Designing a minibinder against the phosphatase NudJ

The target was the phosphatase NudJ from Cellvibrionales.

Target sequence: MVNQIHLTVAVVVEHKRRFLMVREIRNGIELYNQPAGHVESGETPMEAAIREALEETTWHVVPTAIISFTTFRAPANDITYYRLAFAADADRSDPLRVIDPDIEEAMWLTYEEILQKRQQLRSPMVLEAIEDYRRGIFYSLDLLKTHR

Starting binder sequence: SMEELQEELKELLEEITEFLEELLERGEIDEDEFYAKYYAFKPGAFYEVEDEEDLEELIERIRERFEEFIEEYR

Modelled complex:
């Protein structure tokens, strides 16, 4: 039996009451998410979060806190997703960088605009991370230890 | 074709949404339950399909779970 466990990361980046989001199309379905993706071999979760934000949105971000570590079991394909969500600040954009071709668009959306898209969010974890961020419950990055 | 299967998936998800909206309107579920069930069927994690065969299997699994869910409300 194939054990399908996926370790992923995401960044919640707020600037002037807008959140950095990405739009993608999967199997003909339009979806919205934070910048997010799998942790790759040899990188830390924080490095993965920074890399995914840059690749998907052209923004260099600086993680400031952990928001949550969430488990989501995909009902149709027996995949379990573990999602480590970071709060991060937008440092600078790299406007000449080509966004990952799997991403249709990166955008800054208000909380209200995200709520209007609730049925198009990729998973329940997308809104949950925004809600947790807005509650102001953060955990220290020191929770994440690295041995190289 | 892949396009035909993608349309079939879209139609199935619309059917599921309509059923959940009916349950919500009748007060049989609340808004939290609506989105919990909605995401149980929506493809937040389903998008690792490689070909038509994978997508066909995904659609079948979703349809089976939906049929089981309907039985809970009969």
């Amino acid at each position: 039996m194939v054990n399908q466990i996926h370790l992923t990361v995401a960044v919640v980046v707020e600037h002037k009451r807008r959140f950095l989001m990405v739009r993608e199309i999967r199997n003909g379905i339009e979806l919205y998410n934070q910048p997010a993706g799998h942790v790759e071999s040899g990188e830390t979760p924080m490095e993965a979060a920074i890399r995914e934000a840059l690749e998907e949105t052209t923004w260099h971000v600086v993680p400031t806190a952990i928001i949550s570590f969430t488990t989501f079991r995909a009902p149709a394909n027996d995949i379990t997703y573990y999602r480590l969500a970071f709060a991060a600040d937008a440092d600078r954009s790299d406007p000449l960088r080509v966004i990952d071709p799997d991403i249709e668009e990166a955008m800054w959306l208000t909380y209200e605009e995200i709520l209007q898209k609730r049925q198009q969010l990729r998973s329940p974890m997308v809104l949950e991370a925004i809600e947790d961020y807005r509650r102001g419950i953060f955990y220290s990055l020191d929770l994440l230890k690295t041995h190289r | 074709s892949m396009e035909e299967l993608q349309e079939e998936l879209k139609e199935l998800l619309e059917e599921i949404t309509e059923f959940l909206e009916e349950l919500l309107e009748r007060g049989e579920i609340d808004e939290d339950e609506f989105y919990a069930k909605y995401y149980a069927f929506k493809p937040g994690a389903f998008y690792e399909v490689e070909d038509e065969e994978d997508l066909e299997e995904l659609i079948e699994r979703i349809r089976e779970r939906f049929e089981e869910f309907i039985e809970e409300y009969r």

All structures and binding outcomes described here were computed, and none was measured in an assay.

The first design carried the binder mutations Y35R+E48D. Y35, in the second helix, had rested against the target's R118 and Q119, while E48, in a loop, made no lasting contact. The pair was predicted to bind worse than the starting design and could not be placed reliably on the target. Arginine beside the target's R118 may have been repelled, though the mutations were not separated.

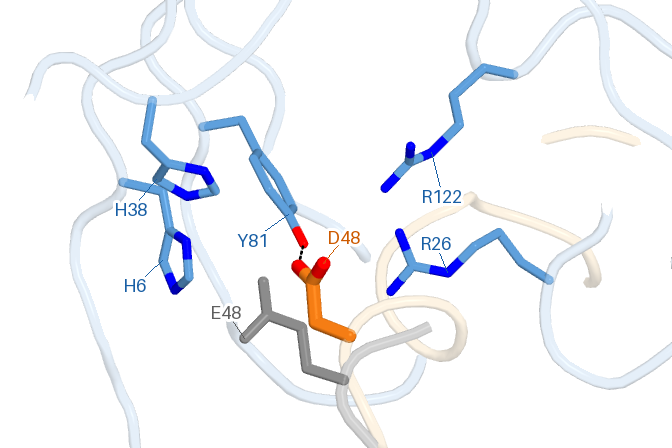
The site of E48D with target residues R26, Y81 and R122, showing the old side chain in gray, the new one in orange and the target's residues in blue. In every panel, a dashed line is a polar contact in that particular model; the discussion ignores those that don't recur across predictions.

Y35N+G44D replaced the same tyrosine along with G44, which grazed the target's R122. Predicted binding was reduced, again without a dependable pose. The lost aromatic surface or the added aspartate could have been responsible.

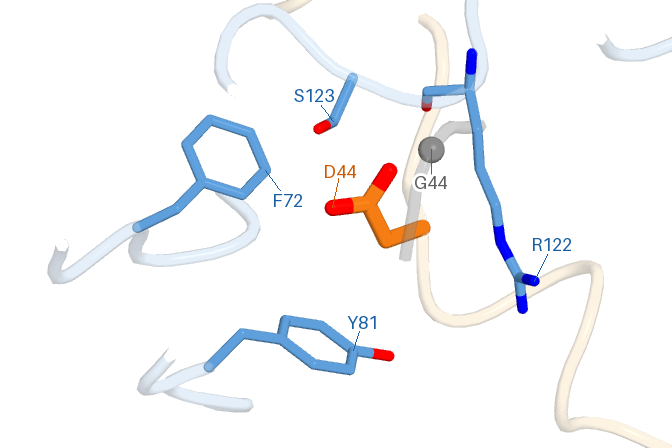
G44D with target residues F72, Y81, R122 and S123.

Y35W+K42L changed Y35 together with K42, which brushed the target's Q119. This was computed to be favorable and became the current lead. W35 kept the contacts with the target's R118 and Q119, and L42 lightly met its L31 and L121. A broader ring may have covered the long polar side chains better, or leucine may have suited its nonpolar neighbors.

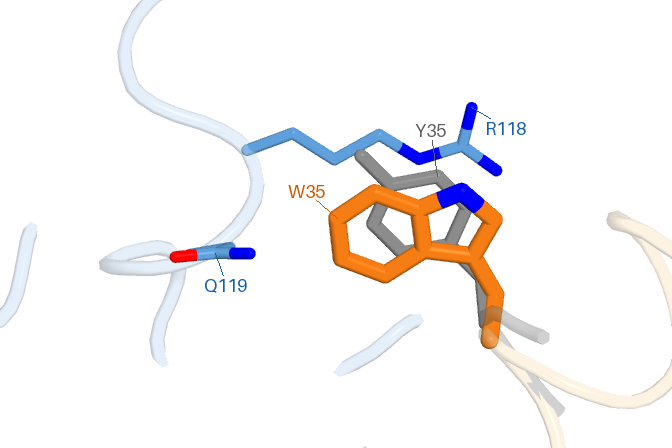
Y35W with target residues R118 and Q119.

Y39M removed a binder tyrosine that hydrogen-bonded to the target's R118 backbone and lay against S123 and P124. The design was expected to be a much weaker binder, and its position on the target became uncertain. Methionine has neither ring nor hydroxyl, so the tyrosine had probably served as an anchor.

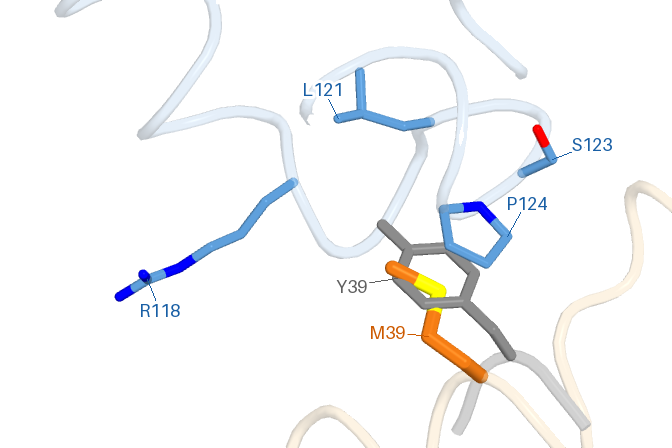
Y39M with target residues R118, L121, S123 and P124.

P43F+F46I altered two positions in the second helix, where P43 had no persistent contact and F46 leaned on the target's R122. Predicted binding was greatly improved, making this the current lead. F43 settled against the target's F72, A74, P75 and Y81, I46 met R26, L31 and R122, and L42 now sat firmly on L31. Binder residues Y47, R61 and R65 lost interactions with the target's P75 to N77 loop. Covering nonpolar surface plausibly outweighed those losses, although neither mutation could be credited alone.

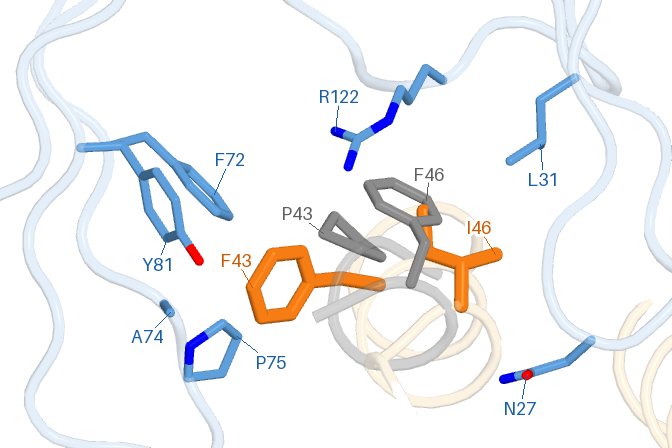
P43F+F46I with target residues L31, F72, A74, P75, Y81 and R122.

L9K changed a first-helix leucine that touched the target's I29. It was predicted to bind far worse. K9 hydrogen-bonded to the target's N27 backbone, but binder residues Q6, A45 and L55 all lost their hold on N27. One new polar bond apparently could not repay the loss of a hydrophobic contact and the disturbance around it.

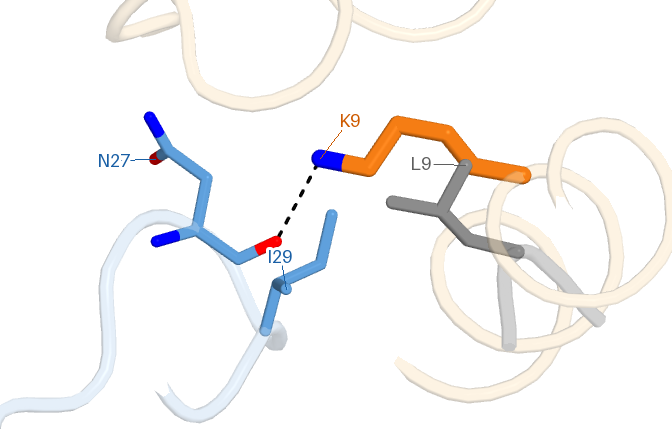
L9K with target residues N27 and I29.

F34T+Y39M replaced F34, which only skimmed the target's Q119, and Y39, with its bond to R118 and contacts with S123 and P124. The combination was computed to be strongly unfavorable. T34 made no regular contact, and M39 still reached S123 and P124 but lacked the hydrogen bond. This agreed with Y39M alone, although T34 may have added to the cost.

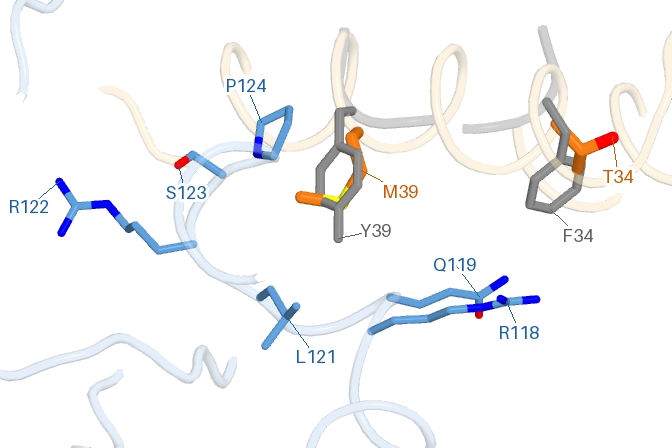
F34T+Y39M with target residues R118, Q119, S123 and P124.

Y47Q changed a binder loop residue whose backbone hydrogen-bonded to the target's N27. The design was expected to be a stronger binder and became the current lead. Q47 made the same backbone bond, so the contacts did not explain the gain.

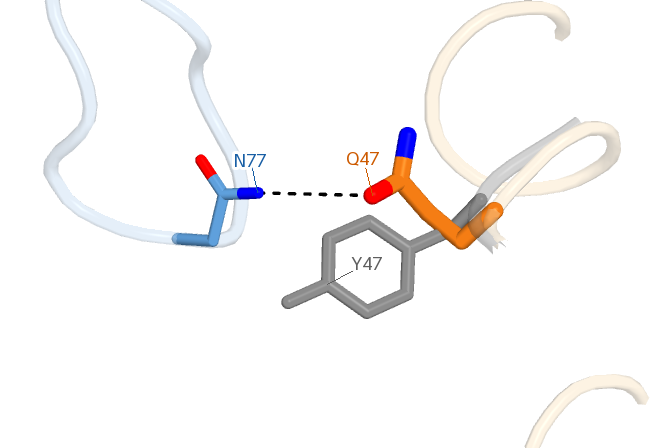
Y47Q with target residue N77.

I46L swapped the isoleucine lying against the target's R26 and L31 for its isomer. Predicted binding was reduced. L46 kept L31 and reached I29 and R122 but left R26, while the binder's L55 lost contact with N27. With size and hydrophobicity nearly unchanged, side-chain shape seemed to matter here.

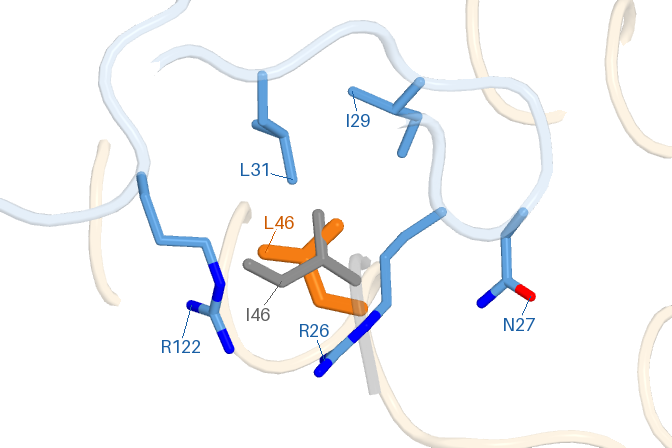
I46L with target residues R26, I29, L31 and R122.

Y38N+Y39R replaced adjacent binder tyrosines. Y38 had lain along the target's Q119 and bonded to its backbone, while Y39 held R118, S123 and P124. The design was predicted to bind much worse. N38 still hydrogen-bonded to Q119, but R39 retained only P124. Polar groups probably could not stand in for the rings, and the target's nearby arginines may have disfavored another positive charge.

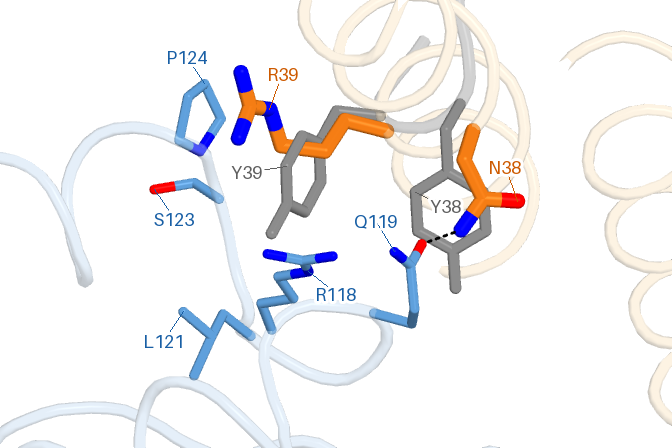
Y38N+Y39R with target residues R118, Q119, S123 and P124.

L9E+A40P changed L9, next to the target's I29, and A40, next to its P75. This was computed to be highly unfavorable, and no trustworthy pose emerged. Glutamate put a charge at a hydrophobic contact, and proline could have distorted the second helix, so either might have been enough.

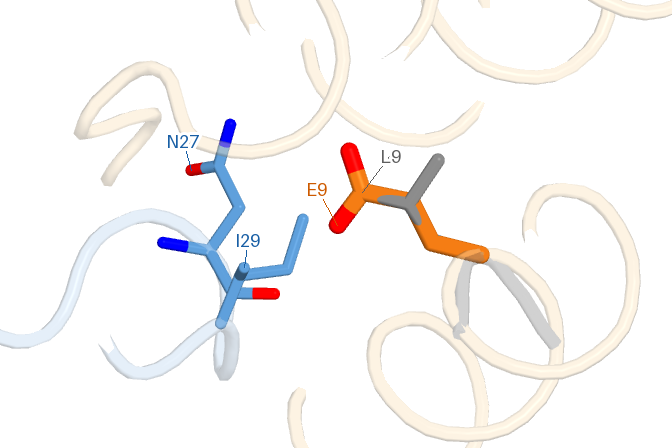
L9E, overlaid on the earlier design's pose, with target residues N27 and I29.

L42Y enlarged the binder residue that rested on the target's L31. The design was expected to be a weaker binder. Y42 left L31 for the target's I29, Q120 and R122 and hydrogen-bonded to the backbones of E30 and Q120, while I46 gained I29. The compact fit of leucine was perhaps worth more than these additions, since new hydrogen bonds must also pay for displacing water.

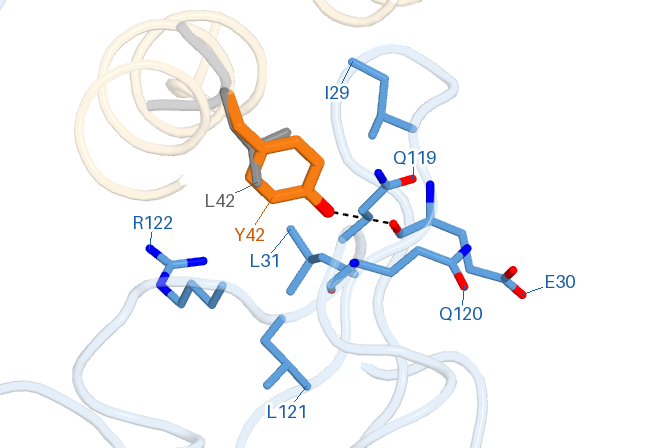
L42Y with target residues I29, E30, L31, Q120 and R122.

Y39H+I46F altered the tyrosine bonded to the target's R118 and the isoleucine beside R26 and L31. Predicted binding was sharply reduced. Yet H39 preserved the tyrosine's contacts and added L121, F46 spread over the target's E24 to R26, I29, L31 and R122 with a backbone bond to R26, and the binder's R61 bonded to A76 again. The contacts did not account for the result, but they showed that the R118 bond was no guarantee of a favorable prediction.

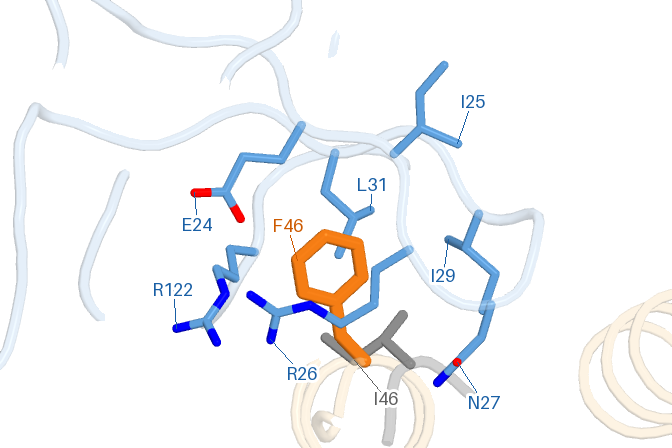
I46F with target residues E24, I25, R26, I29, L31 and R122.

A40G+Q47S shortened A40, which touched the target's P75, and Q47, whose backbone bonded to N27. The pair was predicted to bind worse. S47 kept the bond, whereas G40 only brushed P75. Losing a methyl group and loosening the helix with glycine was a plausible cause, though serine could have contributed.

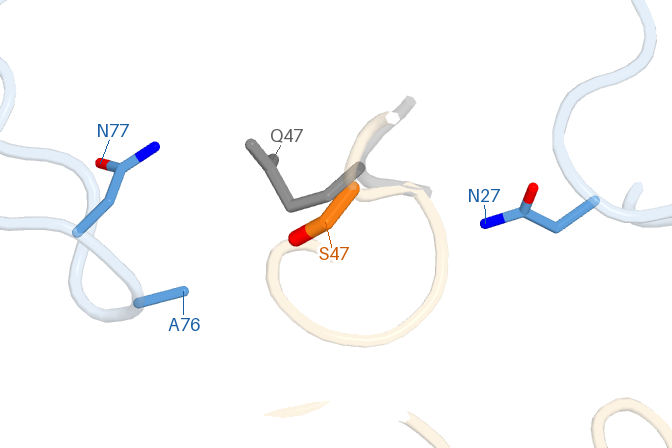
Q47S with target residues N27, A76 and N77.

K10E+Y38N changed K10, on the fringe of the target's G28 and I29, and Y38, which lay along Q119 and bonded to its backbone. This was computed to be unfavorable. E10 remained just as peripheral, while N38 lost the bond and scarcely reached Q119. That pointed toward the missing tyrosine, without excluding an effect of the charge reversal.

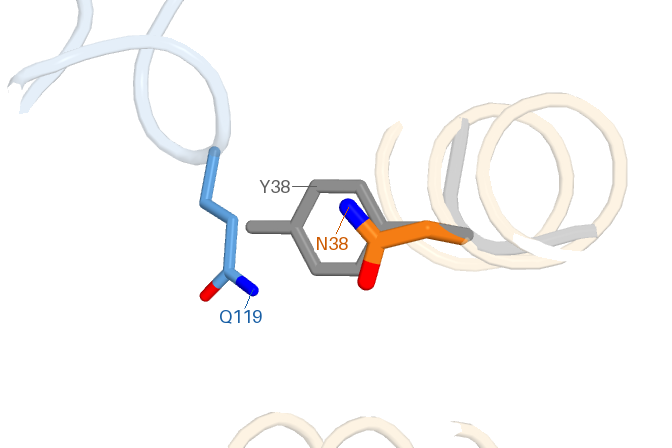
Y38N with target residue Q119.

R65A trimmed a third-helix arginine that made only glancing contact with the target's P75 and A76. Predicted binding was essentially unchanged, and the current lead was kept. A65 had no consistent contact, suggesting that the arginine had been contributing little.

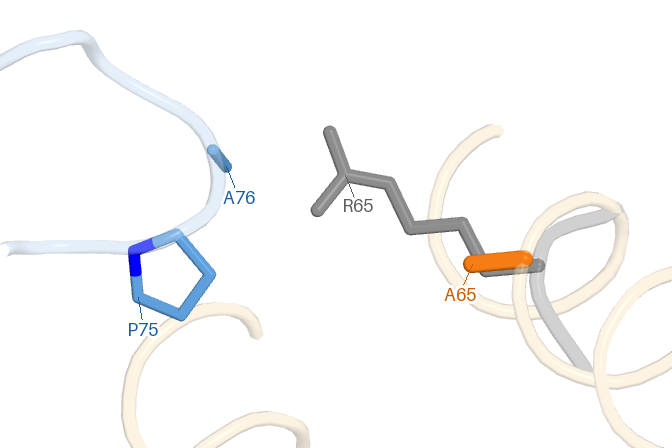
R65A with target residues P75 and A76.

L13F+W35K replaced L13, against the target's I29, and W35, against R118 and Q119. The design was expected to be a far weaker binder. F13 stayed on I29, but K35 disengaged and Y39 lost its bond to R118. The binder's L9 shifted from I29 to N27, while F34 gained Q119 and F43 gained R122. Trading a broad ring for a positive charge near R118 probably hurt, though crowding by F13 was also possible.

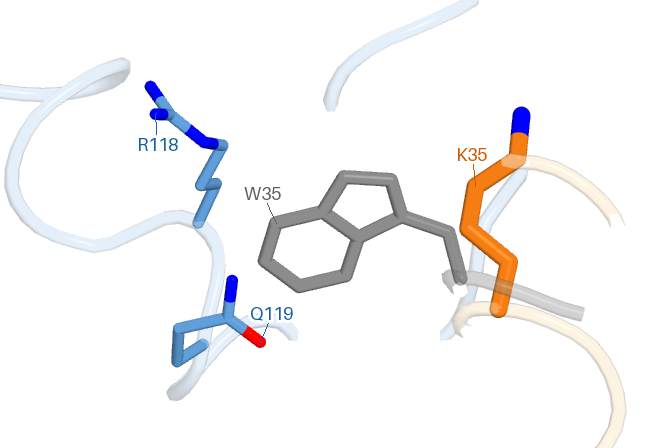
W35K with target residues R118 and Q119.

W35Y+F43I changed the tryptophan on the target's R118 and Q119 and the phenylalanine spanning F72, A74, P75 and Y81. It was predicted to bind worse. Y35 kept only R118 and I43 only F72, although I46 picked up I29. Both smaller side chains covered less of the target, which likely explained the decline.

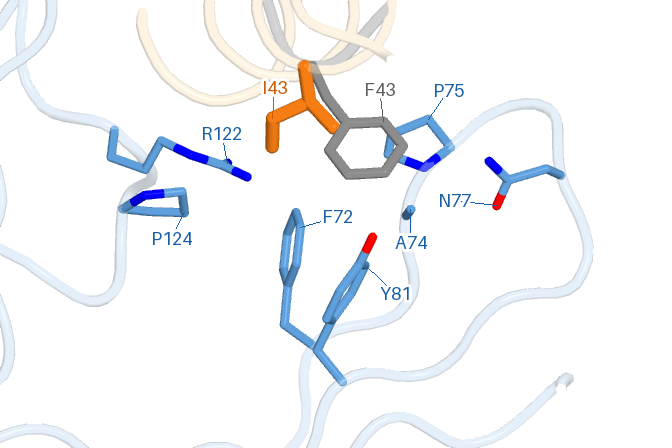
F43I with target residues F72, A74, P75 and Y81.

L9M+I46W changed L9, beside the target's I29, and I46, beside R26 and L31. The pair was computed to be very unfavorable. M9 stayed on I29, W46 made the same broad contacts as F46 had in Y39H+I46F, and the binder's E48 gained a salt bridge to R26. The contacts again offered no explanation, though both results hinted that a large ring at 46 strained the fit.

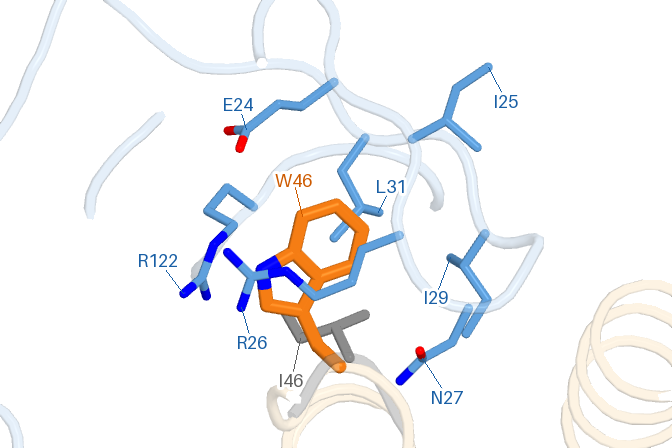
I46W with target residues E24, I25, R26, I29, L31 and R122.

The best design overall was the one made by Y47Q, which carried Y35W+K42L+P43F+F46I+Y47Q relative to the start. It was predicted to bind far better than the starting design, and its interface was modelled with confidence.

Final binder sequence: SMEELQEELKELLEEITEFLEELLERGEIDEDEFWAKYYAFLFGAIQEVEDEEDLEELIERIRERFEEFIEEYR

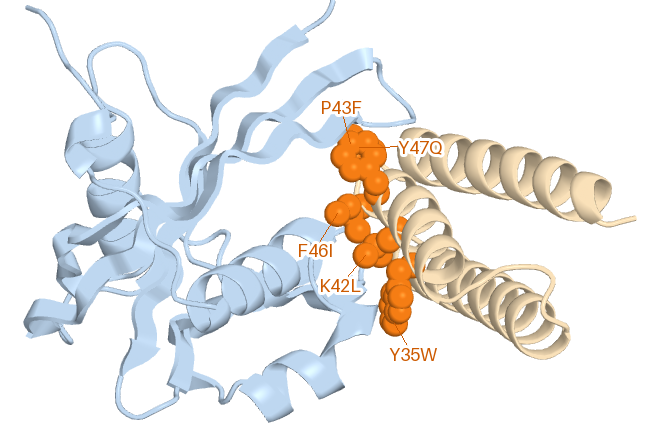
The final complex, with the target in pale blue, the binder in pale orange and the side chains that differ from the start as orange spheres.

The predictions favored a binder whose second helix presented aromatic side chains to two parts of NudJ. W35, Y38 and Y39 covered the target's R118, Q119, S123 and P124, with both tyrosines bonding to its backbone, while F43 covered F72, A74, P75 and Y81, with the small A40 beside P75. Around the target's R26 to L31, the predictions favored medium aliphatic side chains, namely L9 and L13 on I29, L42 on L31, and I46 on R26 and L31. The target's N27 was held by the backbones of A45 and Q47 and by contacts from Q6 and L55. Glutamine was preferred to tyrosine at binder position 47, and the arginine at 65 appeared dispensable.

The changes to avoid, according to these predictions, were charge at binder position 9, loss of tyrosine at 39, tyrosine at 42 and leucine at 46. Evidence from paired mutations also argued against polar or charged replacements at 35 and 38, glycine or proline at 40, a smaller side chain at 43 and large rings at 46. Several designs gained contacts yet were predicted to bind worse, so a side chain that fitted its patch appeared to matter more than one that reached farther.